# Tuning a nanobody against a Frankia FHA domain

The target, an FHA domain-containing protein from Frankia: MRTRSWAAEVAPDRAYFDRGDDGSAVFPANAASRLIPLTGARSLIGRRSRSLSISPRIDLSLDPEDTGVSRSHAVLDHPPGGPLTVTDLGSSNGTRLGDDLKLLVKGVAVELADGDRLYLGSWTRITFHAR

The starting binder, a 113-residue nanobody: QVQLVESGGGLVQPGRSLRLSCAASGYISDYVELAWYRQAPGKQRELVASIFENDITIYADSVKGRFTISRDNGKNTVYLQMNSLKPEDTAVYYCNVGLGDYWGQGTQVTVSS

This is the structural model for those sequences.
Amino acid sequence: MRTRSWAAEVAPDRAYFDRGDDGSAVFPANAASRLIPLTGARSLIGRRSRSLSISPRIDLSLDPEDTGVSRSHAVLDHPPGGPLTVTDLGSSNGTRLGDDLKLLVKGVAVELADGDRLYLGSWTRITFHAR
Amino acid sequence: QVQLVESGGGLVQPGRSLRLSCAASGYISDYVELAWYRQAPGKQRELVASIFENDITIYADSVKGRFTISRDNGKNTVYLQMNSLKPEDTAVYYCNVGLGDYWGQGTQVTVSS
Repeated sequence: MRTRSWAAEVAPDRAYFDRGDDGSAVFPANAASRLIPLTGARSLIGRRSRSLSISPRIDLSLDPEDTGVSRSHAVLDHPPGGPLTVTDLGSSNGTRLGDDLKLLVKGVAVELADGDRLYLGSWTRITFHAR
Repeated sequence: QVQLVESGGGLVQPGRSLRLSCAASGYISDYVELAWYRQAPGKQRELVASIFENDITIYADSVKGRFTISRDNGKNTVYLQMNSLKPEDTAVYYCNVGLGDYWGQGTQVTVSS
């Protein structure tokens, strides 16, 4: 059985940002996308917290910070030989999948396919790439 | 650094229950995630259950409805209640905190007639 490798492409998304109504958020017009390899069986999506020993693999507290993302927002699971899944951890603003922005049910794992996109926070899009 | 010690394993008949405990040397409230994993002979270690700092739980499909993870922050202890045990639950069960950073030595669970 061939083991797939995954990466997450993190980028600001203007259309998603414009649909929200967080008047205090600023769209990071000059931010480049980041490509983050998913090398472990479990990866946290969130923001860094020293007090809770949180160092997310996909860290939305880096410049530019997305304060609409929770510290422990969602977790990605990829057991060897298995699918990549995402589970929302009860995030304040939710985790949304695909172009229709379908809100994930907290605590329920959802399988991700190559090219799937998550939307979270005020402006963050995460696109998943399989190899 | 935290040390983890599992207990409560043993040999039981199918359909019976066991409760595993994991005693931590430090504050379990300092960690975003607490988990139980298991490893059967010849198999890879697999997630059984995890509990997050906001009490959201995640279970492997094979144990949903039968196993319950819980914690007592005051006692610095994580629990796994295992009901309706099946022979395929036979494994060494490991406590884990810190999303893979710290592991216990494991406790053997054997389900056999």

Numbering runs sequentially along each chain, not by an antibody scheme. The site spans target strands carrying R42, L44, V75 and T87, and loops including S51–I54, R71–S72 and L89–G90.

At the start, the binder's E33 forms a salt bridge with target R42, while binder F52 rests on target V75 and L89. All structures and binding effects here are computed, not measured.

## 1. Positions 50 and 52

Does S50->D with F52->W help or hurt binding? It is predicted to help. In the binder's CDR2, D50 turns a hydrogen bond with target R42 into a salt bridge. The larger W52 keeps target V75 and L89 and also reaches L44, though binder L99 loses touch with R42. Either substitution could drive the gain, and both carry forward.

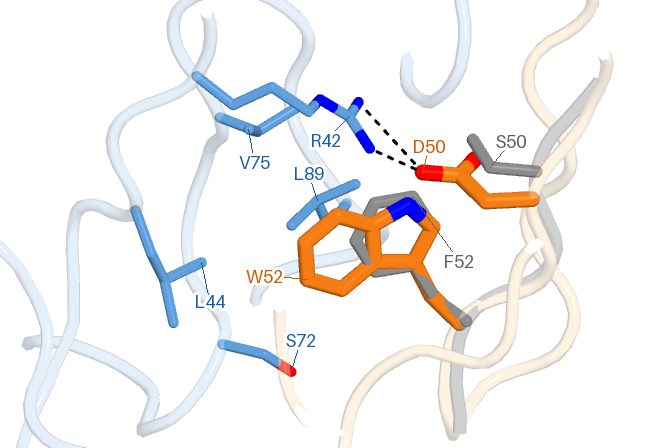
F52->W and S50->D near target R42, L44, V75 and L89, with old side chains gray, new ones orange and target residues blue. Dashes in these pictures mark polar contacts in a single prediction; the discussion ignores those that don't recur across predictions.

## 2. Positions 31 and 53

If built, would Y31->S with E53->Q beat the best design so far? Probably not; it is predicted to fall far short. Y31, in CDR1, only grazes target L52, but E53, in CDR2, has a salt bridge to target R71 and a hydrogen bond to S72. Glutamine removes the charge, but the candidate cannot be placed reliably and either change could be responsible.

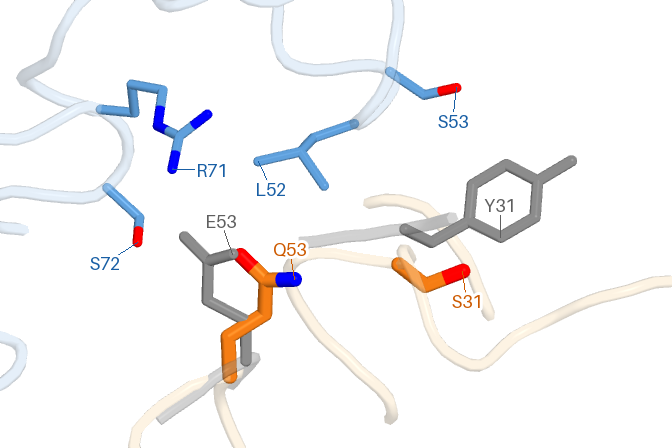
E53->Q and Y31->S beside target L52, S53, R71 and S72.

## 3. Positions 31 and 33

Where does Y31->A with E33->L rank? Far below the best design so far in predicted binding, with no dependable docking. Leucine cannot replace the salt bridge from CDR1's E33 to target R42. That is a plausible cause, though Y31 loses its ring too.

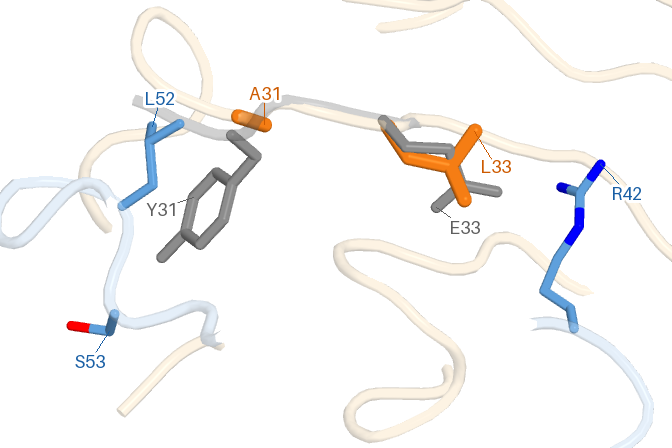
E33->L and Y31->A near target R42, L52 and S53.

## 4. Positions 32 and 53

Is V32->T with E53->L worth synthesizing for tighter binding? No, it is expected to bind far worse, and its placement is uncertain. Threonine brings a hydroxyl to where V32 meets the target's hydrophobic L52 and I54. Leucine, meanwhile, cannot make E53's polar bonds to target R71 and S72.

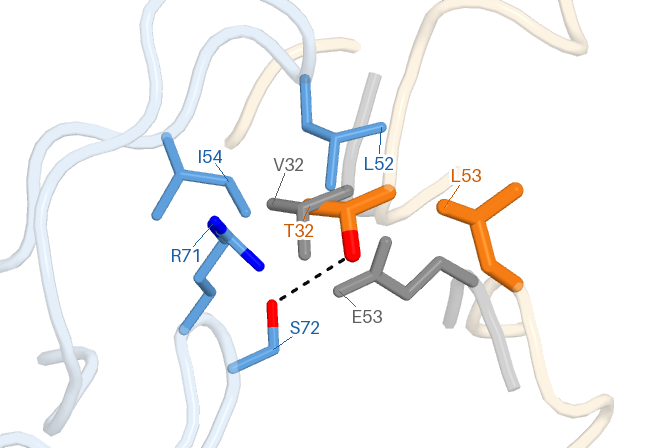
V32->T and E53->L with target L52, I54, R71 and S72.

## 5. Position 52

What does W52->D mean for binding? A sharp predicted reduction, with no reliable binding geometry. Tryptophan covers target L44, V75 and L89, and a short, charged aspartate probably leaves that greasy patch bare.

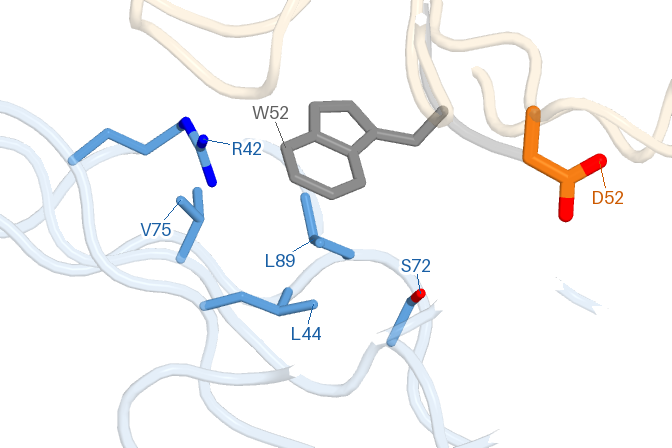
W52->D among target R42, L44, V75 and L89.

## 6. Positions 30 and 58

How does binding shift with D30->H and I58->D? The prediction shifts steeply downward. D30, in CDR1, merely brushes target S51 and L52, while CDR2's I58 lies against target T87. Putting a charge at that packed position may be costly, but the position of the binder is unresolved and the substitutions are not separated.

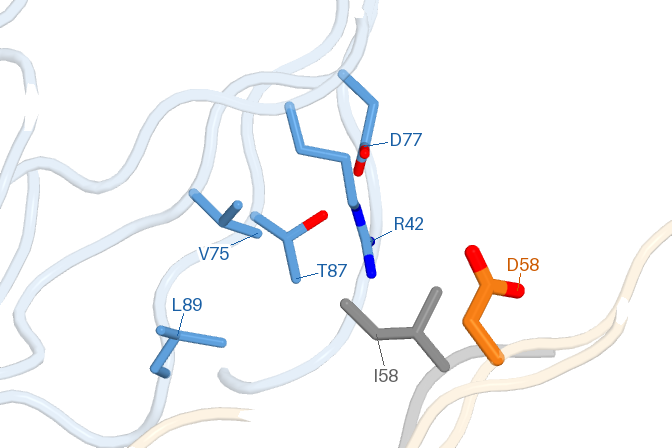
I58->D near target V75, D77, T87 and L89.

## 7. Position 50

Does D50->N help or hurt? It hurts badly in the prediction. The salt bridge to target R42 fades to a glancing contact. Binder W52 also loses target L44, and binder I58 moves from target T87 to G107. The neutral amide seems to engage R42 poorly and unsettle its neighbours.

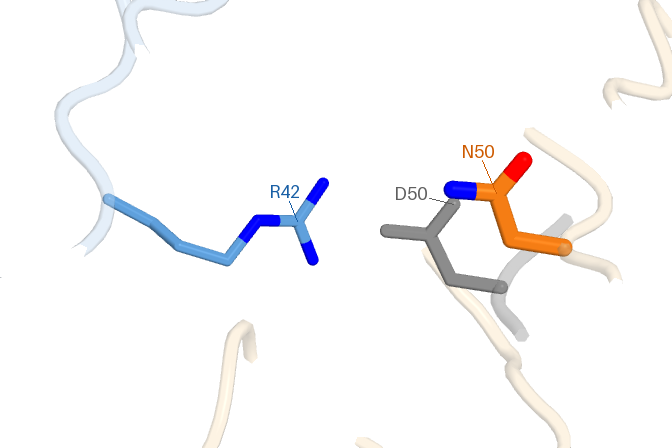
D50->N beside target R42.

## 8. Positions 32 and 53

Would V32->L with E53->I outdo the best design so far? Probably not; modelled binding is far weaker, with no trustworthy placement. Leucine may crowd target L52 and I54, where valine fits, and isoleucine cannot bond to target R71 or S72. Every candidate replacing E53 has fallen sharply, though always with a second substitution.

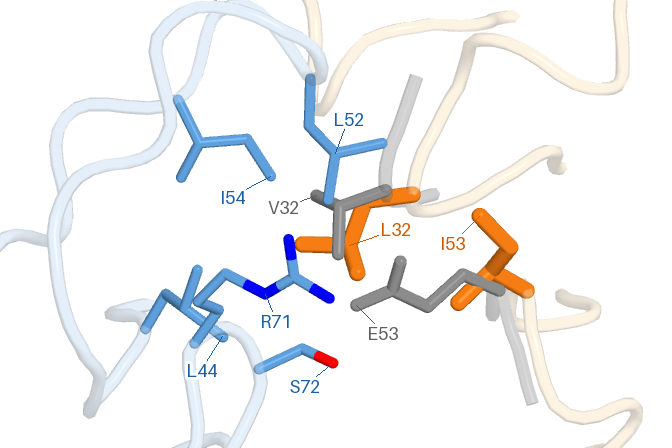
V32->L and E53->I near target L52, I54, R71 and S72.

## 9. Positions 29 and 32

How does S29->F with V32->F rank? Below the best design so far in predicted binding. In CDR1, S29 skims target L52, whereas F29 finds no lasting contact. F32 keeps target I54 but trades L52 for L44 and S53, and binder E53 loses its bridge to R71. The extra bulk may shift the loop unfavorably.

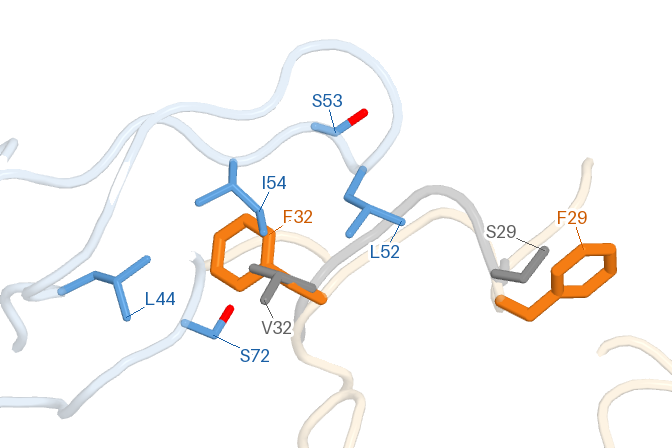
V32->F and S29->F with target L44, L52, S53 and I54.

## 10. Position 52

Is W52->E worth making? No, predicted binding is far worse, and the binder cannot be docked with confidence. Glutamate is longer than aspartate, but it still offers charge to target L44, V75 and L89, which apparently want a hydrophobic partner.

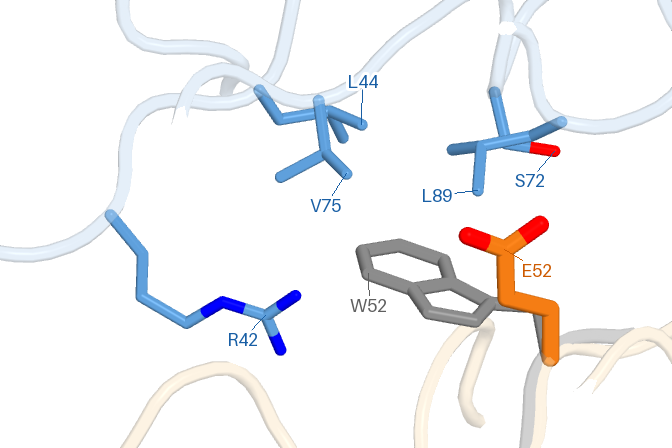
W52->E laid onto the earlier design's pose, near target L44, V75 and L89.

## 11. Positions 31 and 54

What follows from Y31->L with N54->K? Predicted binding is essentially unaltered. Like tyrosine, L31 only grazes target L52. In CDR2, N54 hydrogen-bonds to the backbone of target L89, while K54 bonds to and rests against G90 instead. The exchange looks even, and neither substitution is kept.

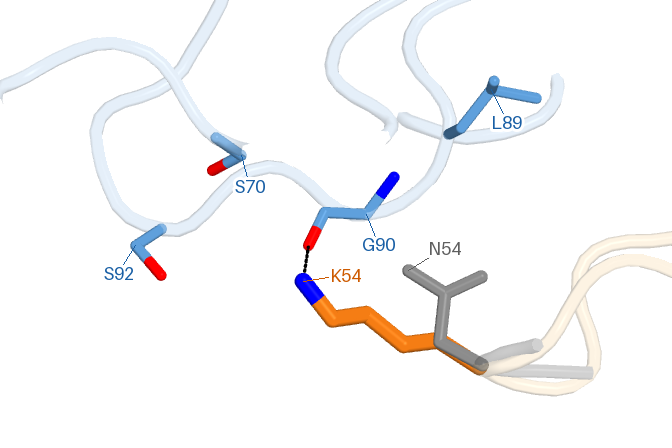
N54->K beside target L89 and G90.

## 12. Positions 32 and 50

Which way does binding move with V32->A and D50->S? Upward, by prediction. A32 still touches target I54 and now makes a backbone-to-backbone hydrogen bond with target L52, while binder Y31 settles against target S53. The smaller side chain may let CDR1 draw closer.

Restoring S50 swaps the R42 salt bridge for a hydrogen bond, so a charge is not required here, despite asparagine's poor showing. Neither substitution is isolated, and both carry forward.

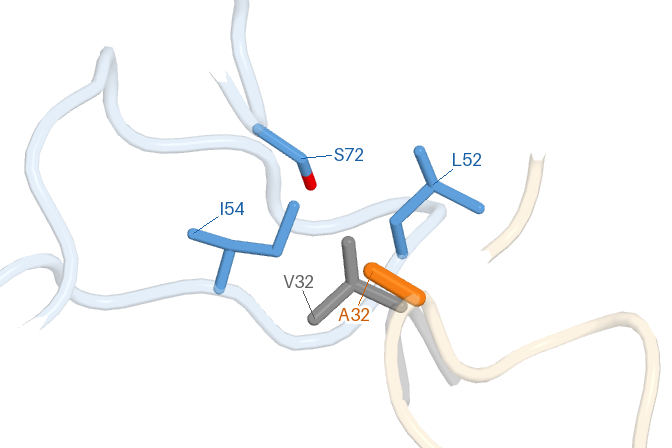
V32->A beside target L52, I54 and S72.

## 13. Position 54

Is N54->W a help or a hindrance? A hindrance to predicted binding. N54 now hydrogen-bonds to the backbone of target L89 and G90, which tryptophan only brushes. Binder E53 also loses its bond to target S72. The big ring seems ill-suited to this exposed backbone.

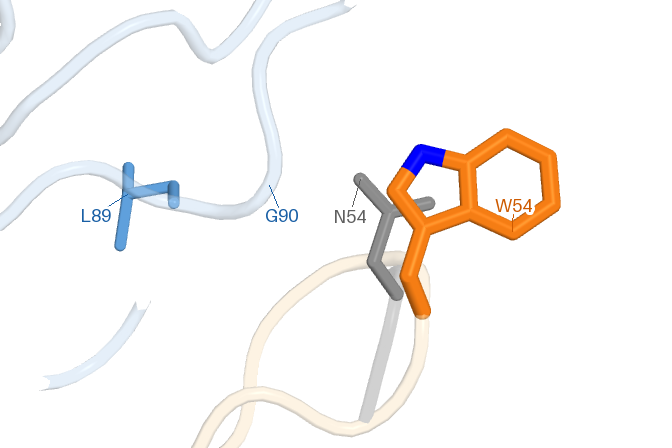
N54->W next to target L89 and G90.

## 14. Positions 31 and 54

Would Y31->H with N54->D beat the best design so far? Probably not; it is expected to trail far behind, with no clear docking. Histidine alters the ring lying on target S53. Aspartate, unlike asparagine, cannot donate a side-chain hydrogen bond to backbone carbonyls around target L89 and G90. Either could matter.

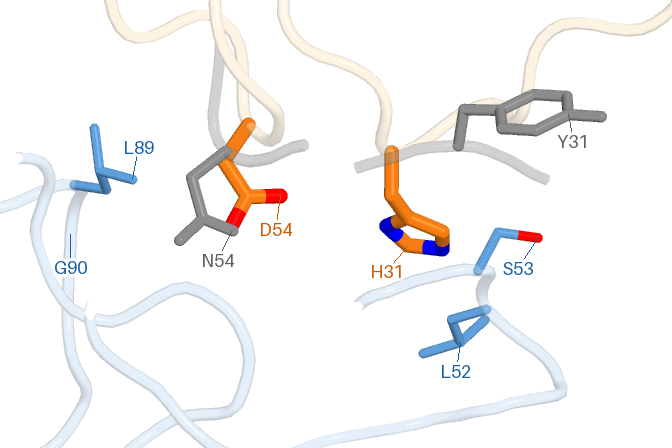
Y31->H and N54->D near target L52, S53, L89 and G90.

## 15. Positions 30 and 52

Where does D30->T with W52->D stand? Far below the best design so far in modelled binding, and without a dependable placement. D30 only skims target S51–S53, whereas W52 lies against target R42, L44, V75 and L89. W52->D is the likelier cause, having produced a similar drop alone.

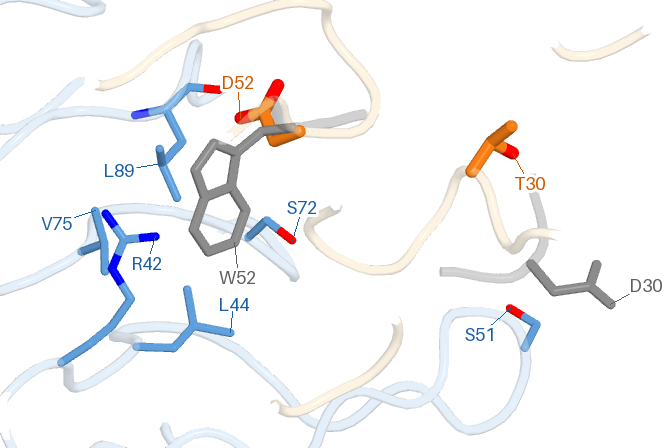
W52->D and D30->T laid onto the earlier design's pose, near target S51, L44, V75 and L89.

## 16. Position 54

Is N54->T worth synthesizing? Likely yes, as it is predicted to bind better. T54 gives up the hydrogen bond to target G90 but keeps the one to L89's backbone and also nestles against L89. Having both a hydroxyl and a methyl probably lets threonine do both jobs. Binder E53 loses its salt bridge to target R71, so that bridge looks dispensable. T54 carries forward.

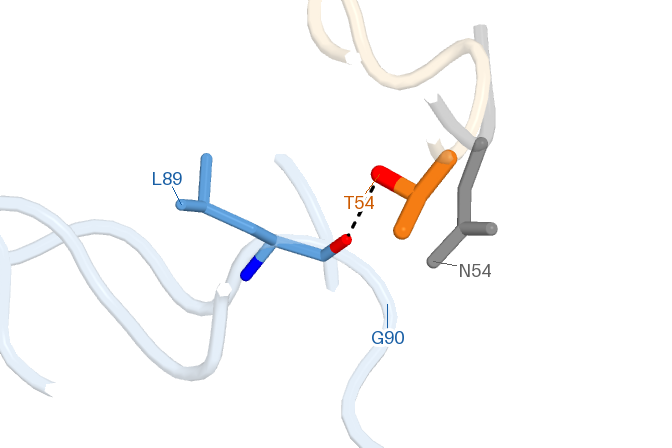
N54->T against target L89 and G90.

## 17. Positions 52 and 99

What do W52->F and L99->F do to binding? They leave it about the same in the prediction. F52 holds target V75 and L89 but gives up L44. In CDR3, F99 keeps leucine's contact with L44 and adds R42. One ring may compensate for the other, and neither substitution is kept.

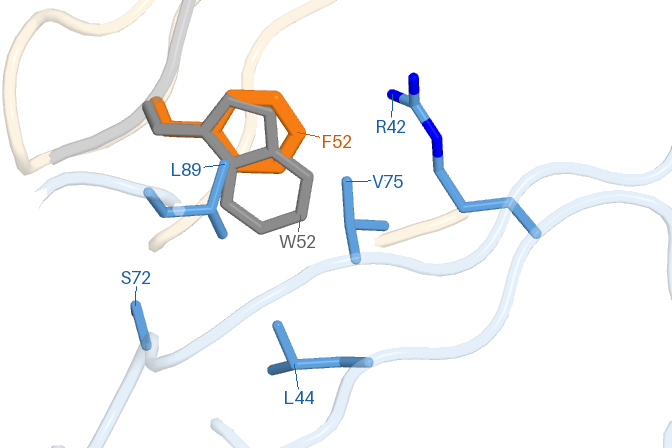
W52->F with target R42, L44, V75 and L89.

## 18. Position 31

Does binding shift with Y31->E? It shifts far downward in the prediction. Where tyrosine rests on target S53, glutamate bridges to target R71, hydrogen-bonds to S49 and touches L52. But binder D30 and A32 lose their backbone hydrogen bonds to target S53 and L52, and A32 leaves I54. The new contacts appear to pull CDR1 out of a better arrangement.

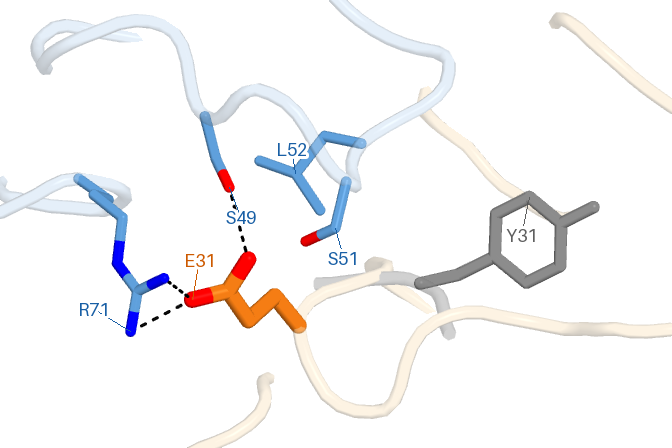
Y31->E, with the old binder laid onto the new pose, near target S49, L52 and R71.

## The final design

The best design overall is candidate 16, which differs from the start by V32->A, F52->W and N54->T. Its predicted binding is far better than the start's, and its interface is modelled with confidence.

Its sequence: QVQLVESGGGLVQPGRSLRLSCAASGYISDYAELAWYRQAPGKQRELVASIWETDITIYADSVKGRFTISRDNGKNTVYLQMNSLKPEDTAVYYCNVGLGDYWGQGTQVTVSS

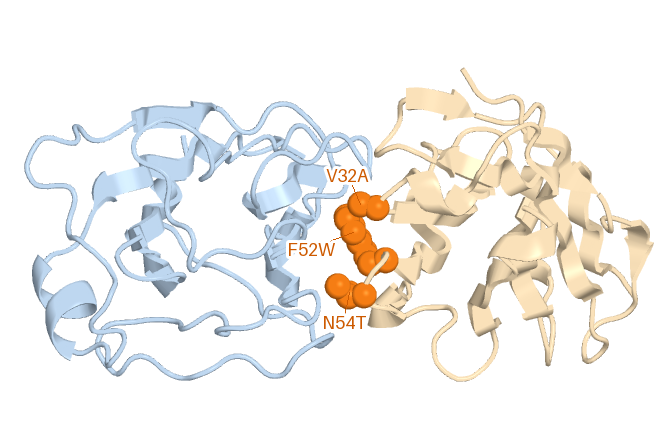
The whole final complex, with the target pale blue, the binder pale orange and side chains that differ from the start as orange spheres.

## What this target wants

The predictions favor an aromatic residue at binder position 52, covering target V75 and L89 and, with tryptophan, L44. Binder I56, I58 and L99 add hydrophobic contacts around it. Acids at 52 fare very poorly.

In CDR1, they favor a close fit to the target's L52–I54 loop, with a small A32 and Y31 resting on S53. Avoid glutamate at 31, and be wary of bulk at 32.

For polar contacts, the favored design meets target R42 with binder E33 and S50, and target S72 with binder E53. Both glutamates look worth keeping, though neither is tested alone. Aspartate is also accepted at 50, while asparagine is best avoided. At 54, the predictions favor a compact hydrogen-bonding side chain that can also lean on target L89: threonine does best, and tryptophan is one to avoid.